Tuning a minibinder against 2,3-dehydroadipyl-CoA hydratase

A tyrosine stands out from a strand near the N-terminus of bacterial 2,3-dehydroadipyl-CoA hydratase, offering a binder both an aromatic ring to lean on and a backbone to pair with. Our binder has 64 residues. Every structure and binding effect described here comes from computation rather than measurement.

Target sequence: MALTTYDRMDYYTVVCGRKESSNVSRTFPKPVIAAVEGLALGGGCEIMMACDIVVAAASARIGVPEVKLGVIPGGGGTQRLIQAIGKPKAMALLLSGDLIPAEQAGEWGLVSRVVPDGQALIEATALAQRIAANSPLAVALAKDAALQALETSLAQGLEHEKRNFYVAIHSADSREGQSAFLGKRTPEFTGE

Starting binder: DLLILRVKVEKEEGGIIFNMYLQDDDNIELLQRKFIKNEKEFILFMDYQIEVKKVLRKEFGMKI

The predicted pose of the binder on its target:
Amino acid sequence: MALTTYDRMDYYTVVCGRKESSNVSRTFPKPVIAAVEGLALGGGCEIMMACDIVVAAASARIGVPEVKLGVIPGGGGTQRLIQAIGKPKAMALLLSGDLIPAEQAGEWGLVSRVVPDGQALIEATALAQRIAANSPLAVALAKDAALQALETSLAQGLEHEKRNFYVAIHSADSREGQSAFLGKRTPEFTGE
Amino acid sequence: DLLILRVKVEKEEGGIIFNMYLQDDDNIELLQRKFIKNEKEFILFMDYQIEVKKVLRKEFGMKI
């Protein structure tokens, strides 16, 4: 059953960011975009939910059907699904093992964007390029600050945001960004 | 400058072929090609997800 369900799986993971920013001391992971053309089921859905952004083709089907096999999602699916779409919708998928189409996943906020079939990697790549045009440091700090909301109180998250903001505003990239804006030119970021 | 992990599953005589490619800009490298027989669906399902997660942790820095 599981293999026949996956026999048309085709998906990609795209890292957003400039490689070779090695002159920046950095501990933050790069942005990751999932592009789904076929199925994101079970572990595939868990991998999708661990990504930062998800682009799915219109014909894609998404779910965590592990209960149909007498097990549960073991790669974070029980946790990430509730965080993404809330308890009632997540329980419907977790306990039934039902699959949902990409359009429904988009409406529920499980998928960031739904595109025509064959376009998921193209759109994910274009988005990755737009993100990569920004400061790698600012992108990393924004992602790190946002992820705190999943694990901390609002007050603690706002303190973390303040620290990341002060790092960003005192960076070389912040100075370059402001200079380029005033000069109406394209900024040249280094990740410092 | 993009790093892309491509996972494709193709039907083959008597089973499926799992393919995993790492693309670094225009350079595409086959990381793994594995033939998987259908009779051990649960175990085979877990096996290839483990390999994908290893690459995502190592090359993409994902906490997964």

At the outset, the binder's first strand pairs with that tyrosine, target Tyr11, while its second helix rests on target Val14 and Ile47. Each step alters the incumbent, the best design so far, and is judged against it.

Phe60→Tyr, in the binder's second helix, ranks lower. Phenylalanine lies against target Val14, whereas tyrosine meets target Val15 and Val32, and binder Lys53 loses touch with target Ile47. The added hydroxyl probably suits these nonpolar surroundings poorly. Phe60 stays.

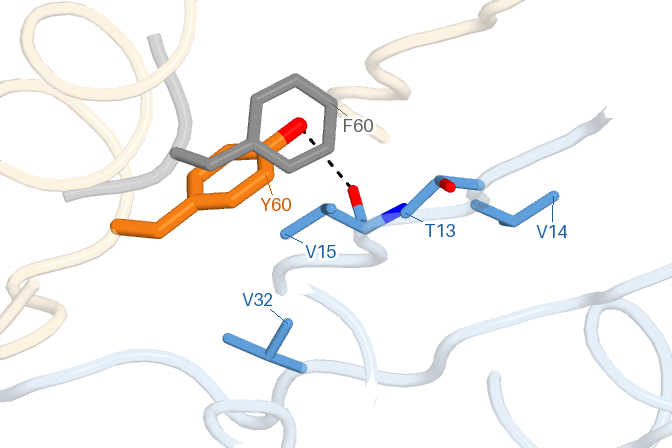
Phe60→Tyr near target Val14, Val15 and Val32, with the old side chain gray, the new one orange and target residues blue. Dashes in these pictures mark polar contacts in a single prediction; the discussion ignores those that don't recur across predictions.

Val9→Ser, in the first strand, leaves predicted binding about the same. Both residues touch target Met9, but valine's backbone hydrogen bond to it gives way to a bond from serine to the backbone of target Asp10. The exchange appears even, and the incumbent stands.

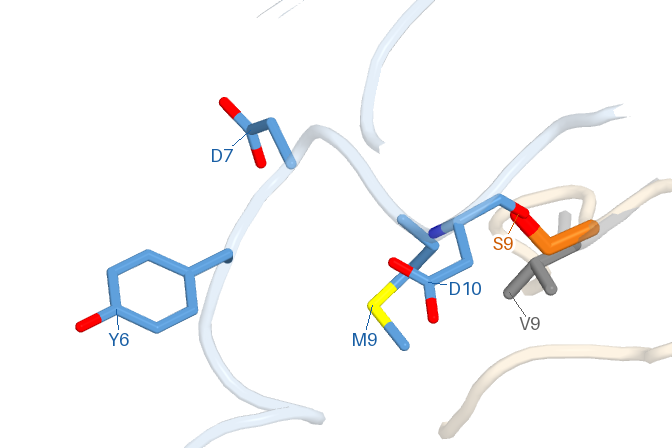
Val9→Ser beside target Met9 and Asp10.

On the same strand, Ile4→Met is predicted to boost binding. Isoleucine only grazes target Thr13 and Val14, while methionine settles against Thr13 and Val15. Its longer, flexible side chain plausibly reaches surface that a branched one cannot. Binder Leu2 and Leu3 also gain contact with target Val15 and Cys16, respectively. Met4 is carried forward.

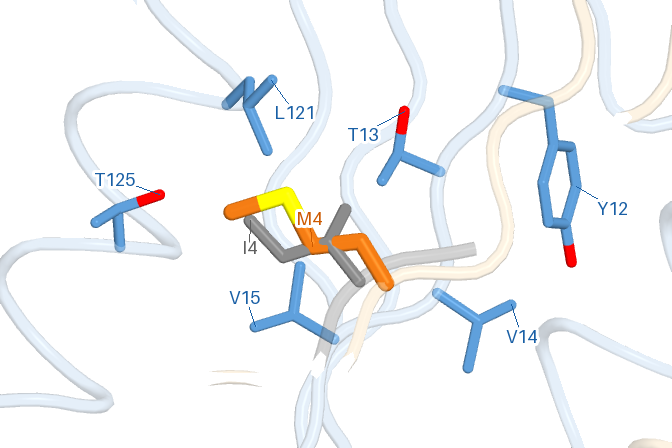
Ile4→Met with target Thr13, Val14 and Val15.

Ile16→Asp, in the second strand, ranks higher and joins the incumbent. Isoleucine touches target Leu3, but aspartate has no lasting partner in this model. Elsewhere, binder Phe18 gains contact with target Tyr11, and binder Met62 with target Ile47. The benefit may therefore come indirectly, through how the neighbors settle.

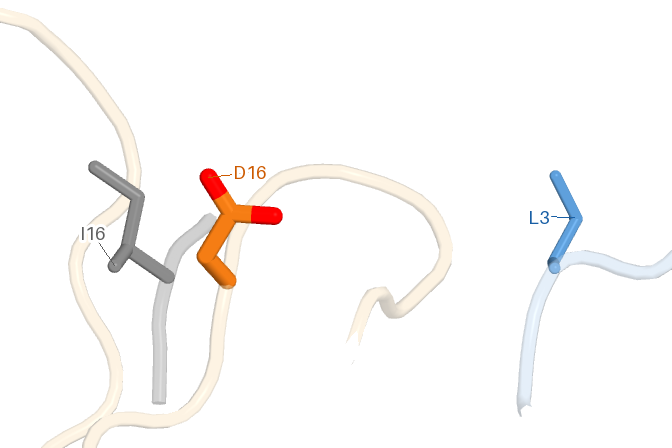
Ile16→Asp near target Leu3.

With Tyr21→Thr, also in the second strand, predicted binding diminishes sharply. Neither residue holds a steady contact with the target, yet the binder shifts, its Leu2 leaving target Val15 and Thr125 and its Arg6 losing a salt bridge to target Asp10. The ring may support the binder's own fold, and it is retained.

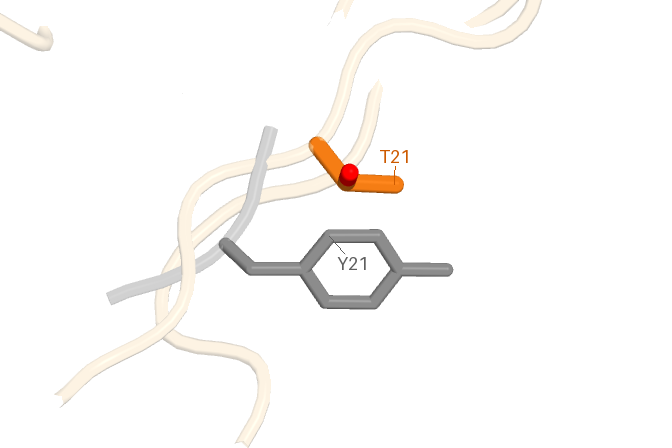
Tyr21→Thr, with the old binder laid onto the new pose and no target residue close enough to draw.

Val9→Ser, now made in a binder carrying Met4 and Asp16, ranks higher. Both residues bond through their backbones to target Met9 and rest against target Tyr11, so the local contacts do not explain the gain. Farther away, binder Lys63 forms a salt bridge with target Glu151. Ser9 is adopted, showing that a substitution that is neutral in one background can help in another.

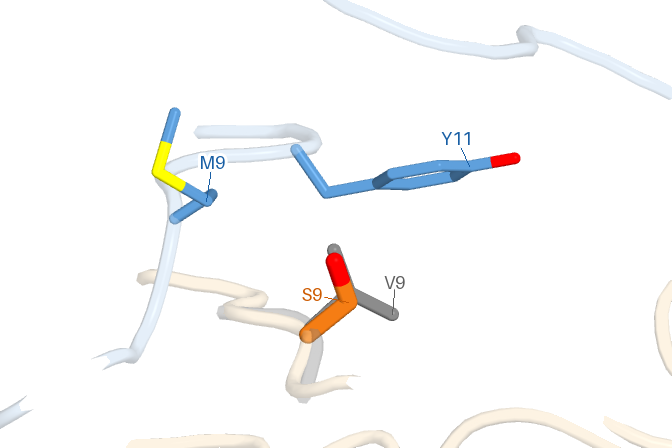
Val9→Ser beside target Met9 and Tyr11.

The next step pairs Asp1→Gly, at the start of the first strand, with Ile28→Thr, in the third, and is predicted to boost binding. Glycine keeps the backbone hydrogen bond to target Arg18 but gives up aspartate's packing against it. Threonine lacks isoleucine's contact with target Leu3. These losses offer no clear reason for the gain, and neither substitution can be credited alone. Both are kept.

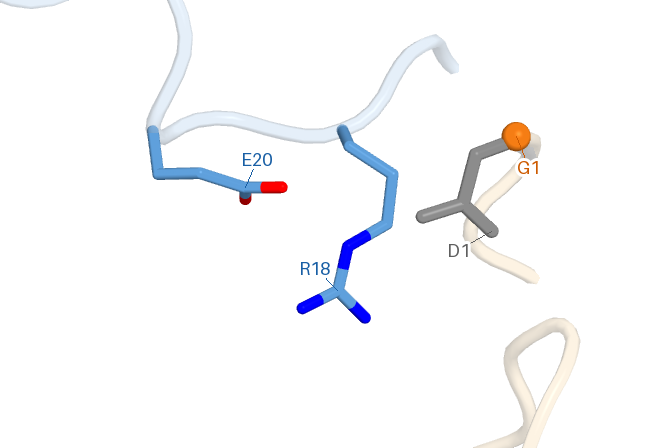
Asp1→Gly near target Arg18 and Glu20.

Glu59→Met, in the second helix, ranks far lower. Glutamate merely brushes target Cys16 and Lys19, and methionine brushes only Cys16. At the other end of the interface, binder Lys11 loses its packing on target Tyr6 and its backbone bond to target Asp7. The local contacts say little about why, though a mostly exposed helix position may prefer a charged residue. Glu59 remains.

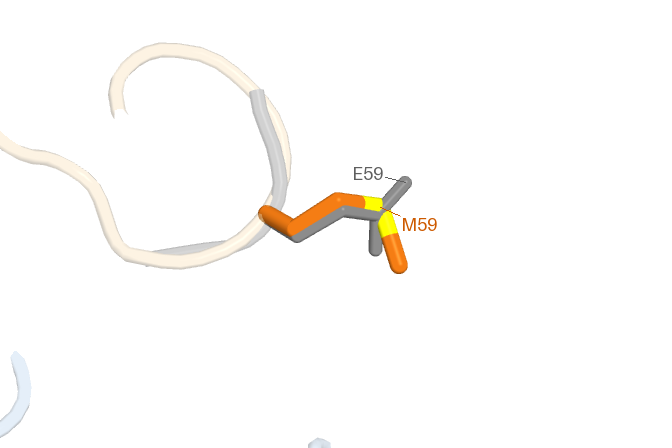
Glu59→Met, with no target residue close enough to draw.

Making Gly1→Asp and Met4→Ile together restores two starting residues in the first strand and is predicted to diminish binding greatly. Aspartate only skims target Gly17 and Arg18, without glycine's backbone bond to Arg18. Isoleucine scarcely reaches target Thr13, where methionine covers both Thr13 and Val15. This fits the earlier gain from Met4, but the blame cannot be divided. The incumbent is unchanged.

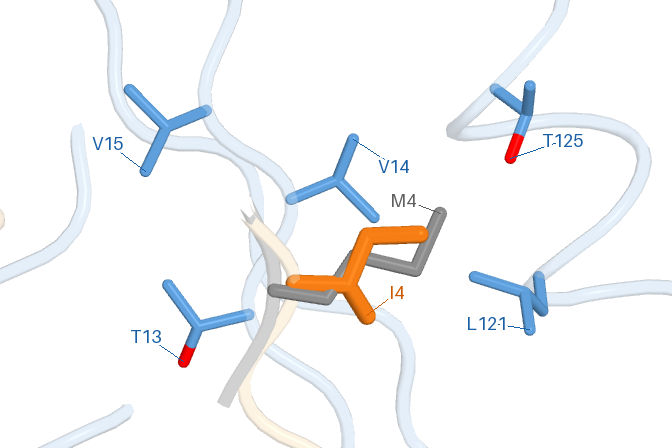
Met4→Ile with target Thr13, Val14 and Val15.

Phe60→Lys, in the second helix, ranks far lower and is discarded. In the incumbent, the ring nestles among target Val14, Val15, Cys16 and Val32. With lysine, no reliable binding arrangement emerges, so its contacts cannot be read. Burying a charge in this hydrophobic patch would probably be costly.

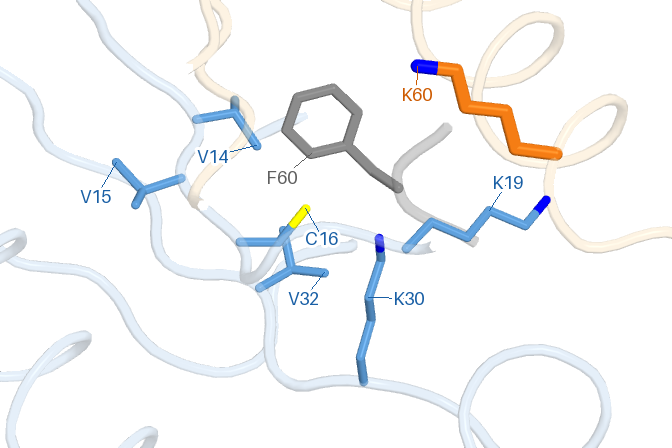
Phe60→Lys, laid onto the earlier design's pose, near target Val14, Val15, Cys16 and Val32.

Combining Lys11→Ala in the first strand with Asp47→Ala in the first helix is predicted to diminish binding severely. Lysine lies along target Thr4, Tyr6 and Asp7 and bonds to the Asp7 backbone, while alanine makes only a backbone bond to Tyr6. Binder Asp47 bonds to the backbone of target Gly43 but sits near the like charges of target Glu46 and Glu66. Alanine removes that repulsion and bonds to Gly43 through its own backbone, yet loses the packing on Glu66. Any relief seems outweighed, although either substitution could be responsible. Neither is kept.

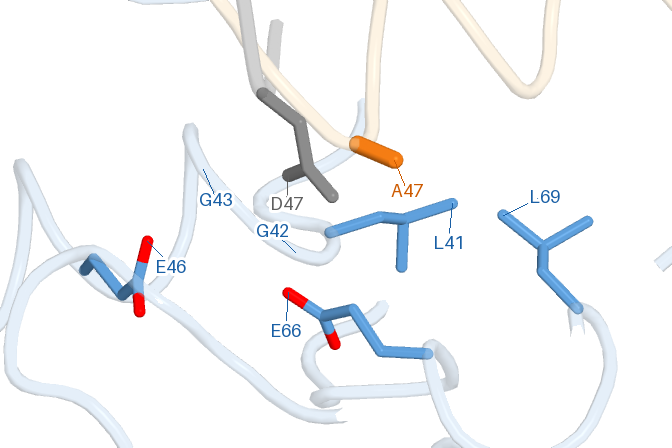
Asp47→Ala near target Gly43, Glu46 and Glu66.

In the second strand, Phe18→Leu ranks lower. Phenylalanine spans target Leu3, Thr4 and Tyr11, whereas leucine reaches only Tyr11. Hydrophobicity alone seems insufficient where a broad ring can bridge the target's N-terminal loop and its strand. Phe18 stays.

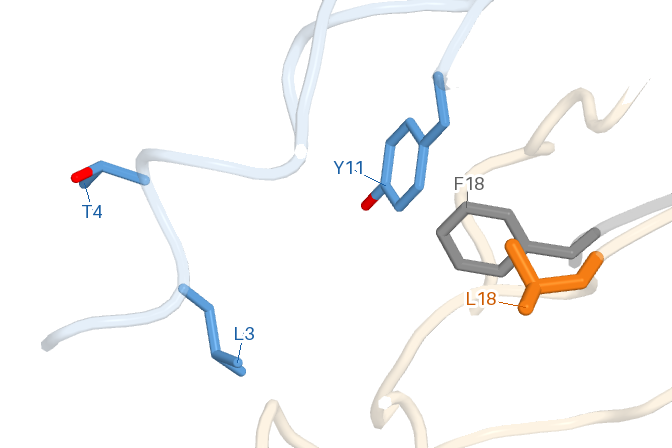
Phe18→Leu with target Leu3, Thr4 and Tyr11.

For Phe60→Trp, in the second helix, the prediction is a steep fall in binding. Tryptophan keeps target Val15 and Val32 but loses Val14 and Cys16, and binder Gly1 no longer bonds to target Arg18. A new salt bridge from binder Lys53 to target Glu46 does not compensate. The larger ring probably fits poorly and disturbs the neighboring strand, so phenylalanine is retained.

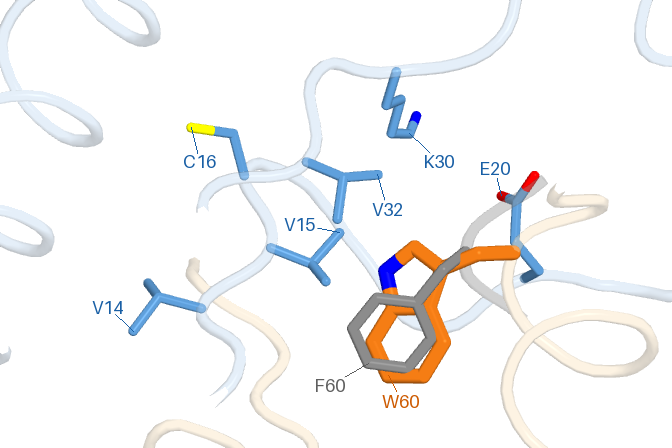
Phe60→Trp near target Val14, Val15, Cys16 and Val32.

Lys8→Arg, in the first strand, is predicted to diminish binding. Lysine hardly touches target Met9, Asp10 and Tyr11, while arginine packs against Asp10 and forms a salt bridge with it. Meanwhile, binder Lys11 loses contact with target Thr4. Since binder Arg6 already pairs with Asp10 in the incumbent, another positive partner may add little. Lys8 stays.

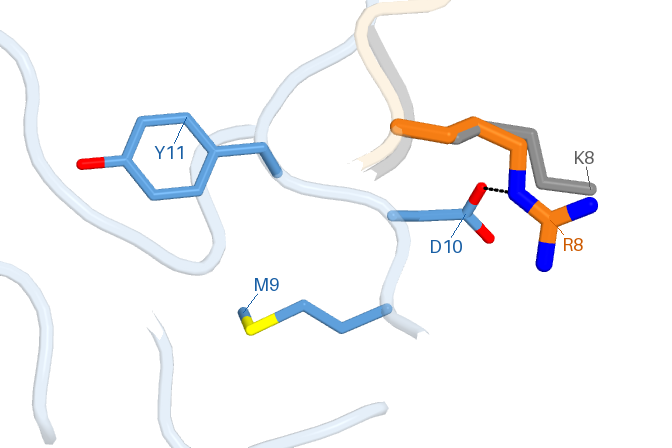
Lys8→Arg beside target Met9, Asp10 and Tyr11.

Leu5→Ser, on that same strand, ranks far lower and is dropped. Leucine hydrogen-bonds to target Val14 through its backbone, something serine could also do in principle, yet the variant finds no dependable placement on the target. The leucine side chain may help hold the binder's strand in shape for pairing.

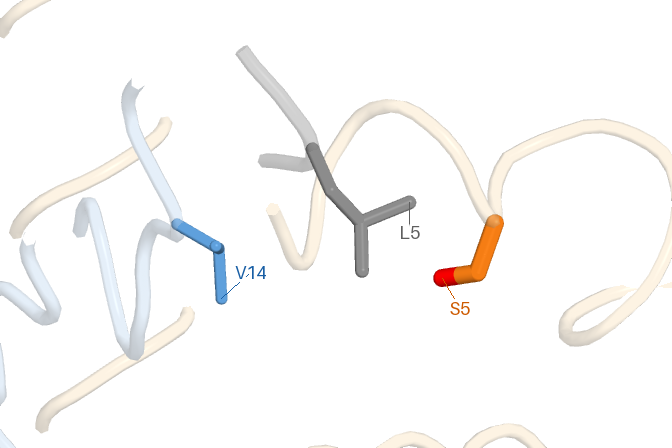
Leu5→Ser, laid onto the earlier design's pose, near target Val14.

The best design overall carries Asp1→Gly, Ile4→Met, Val9→Ser, Ile16→Asp and Ile28→Thr. It ranks far higher than the starting binder, and its interface is modelled with confidence.

Final binder: GLLMLRVKSEKEEGGDIFNMYLQDDDNTELLQRKFIKNEKEFILFMDYQIEVKKVLRKEFGMKI

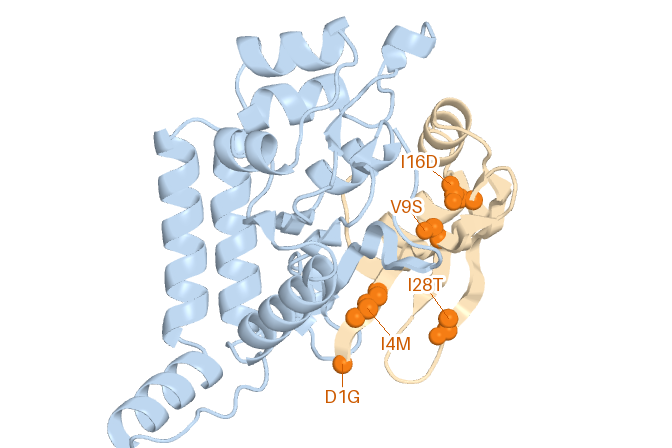
The whole final complex, with the target pale blue, the binder pale orange and side chains that differ from the start as orange spheres.

Against this target, the predictions favor a binder strand whose backbone pairs along the stretch from target Asp7 to Arg18. On that strand they favor a long, flexible hydrophobic side chain at binder position 4, covering target Thr13 and Val15, and leucine at position 5. In the final model, binder Arg6 pairs with target Asp10, Ser9 rests on target Tyr11, and Lys11 lies along the target's N-terminal loop, where binder Asp16 now hydrogen-bonds to target Thr4.

Phenylalanine is preferred at binder position 18, bridging target Leu3, Thr4 and Tyr11, and at position 60, among target Val14, Val15, Cys16 and Val32. Nonpolar binder Leu56 and Met62 extend that patch to target Ile47. The predictions argue against a hydroxyl, a charge or extra bulk at position 60, a smaller side chain at 18, and arginine at 8. They also favor keeping binder Tyr21 and Glu59, which matter despite having little or no contact with the target.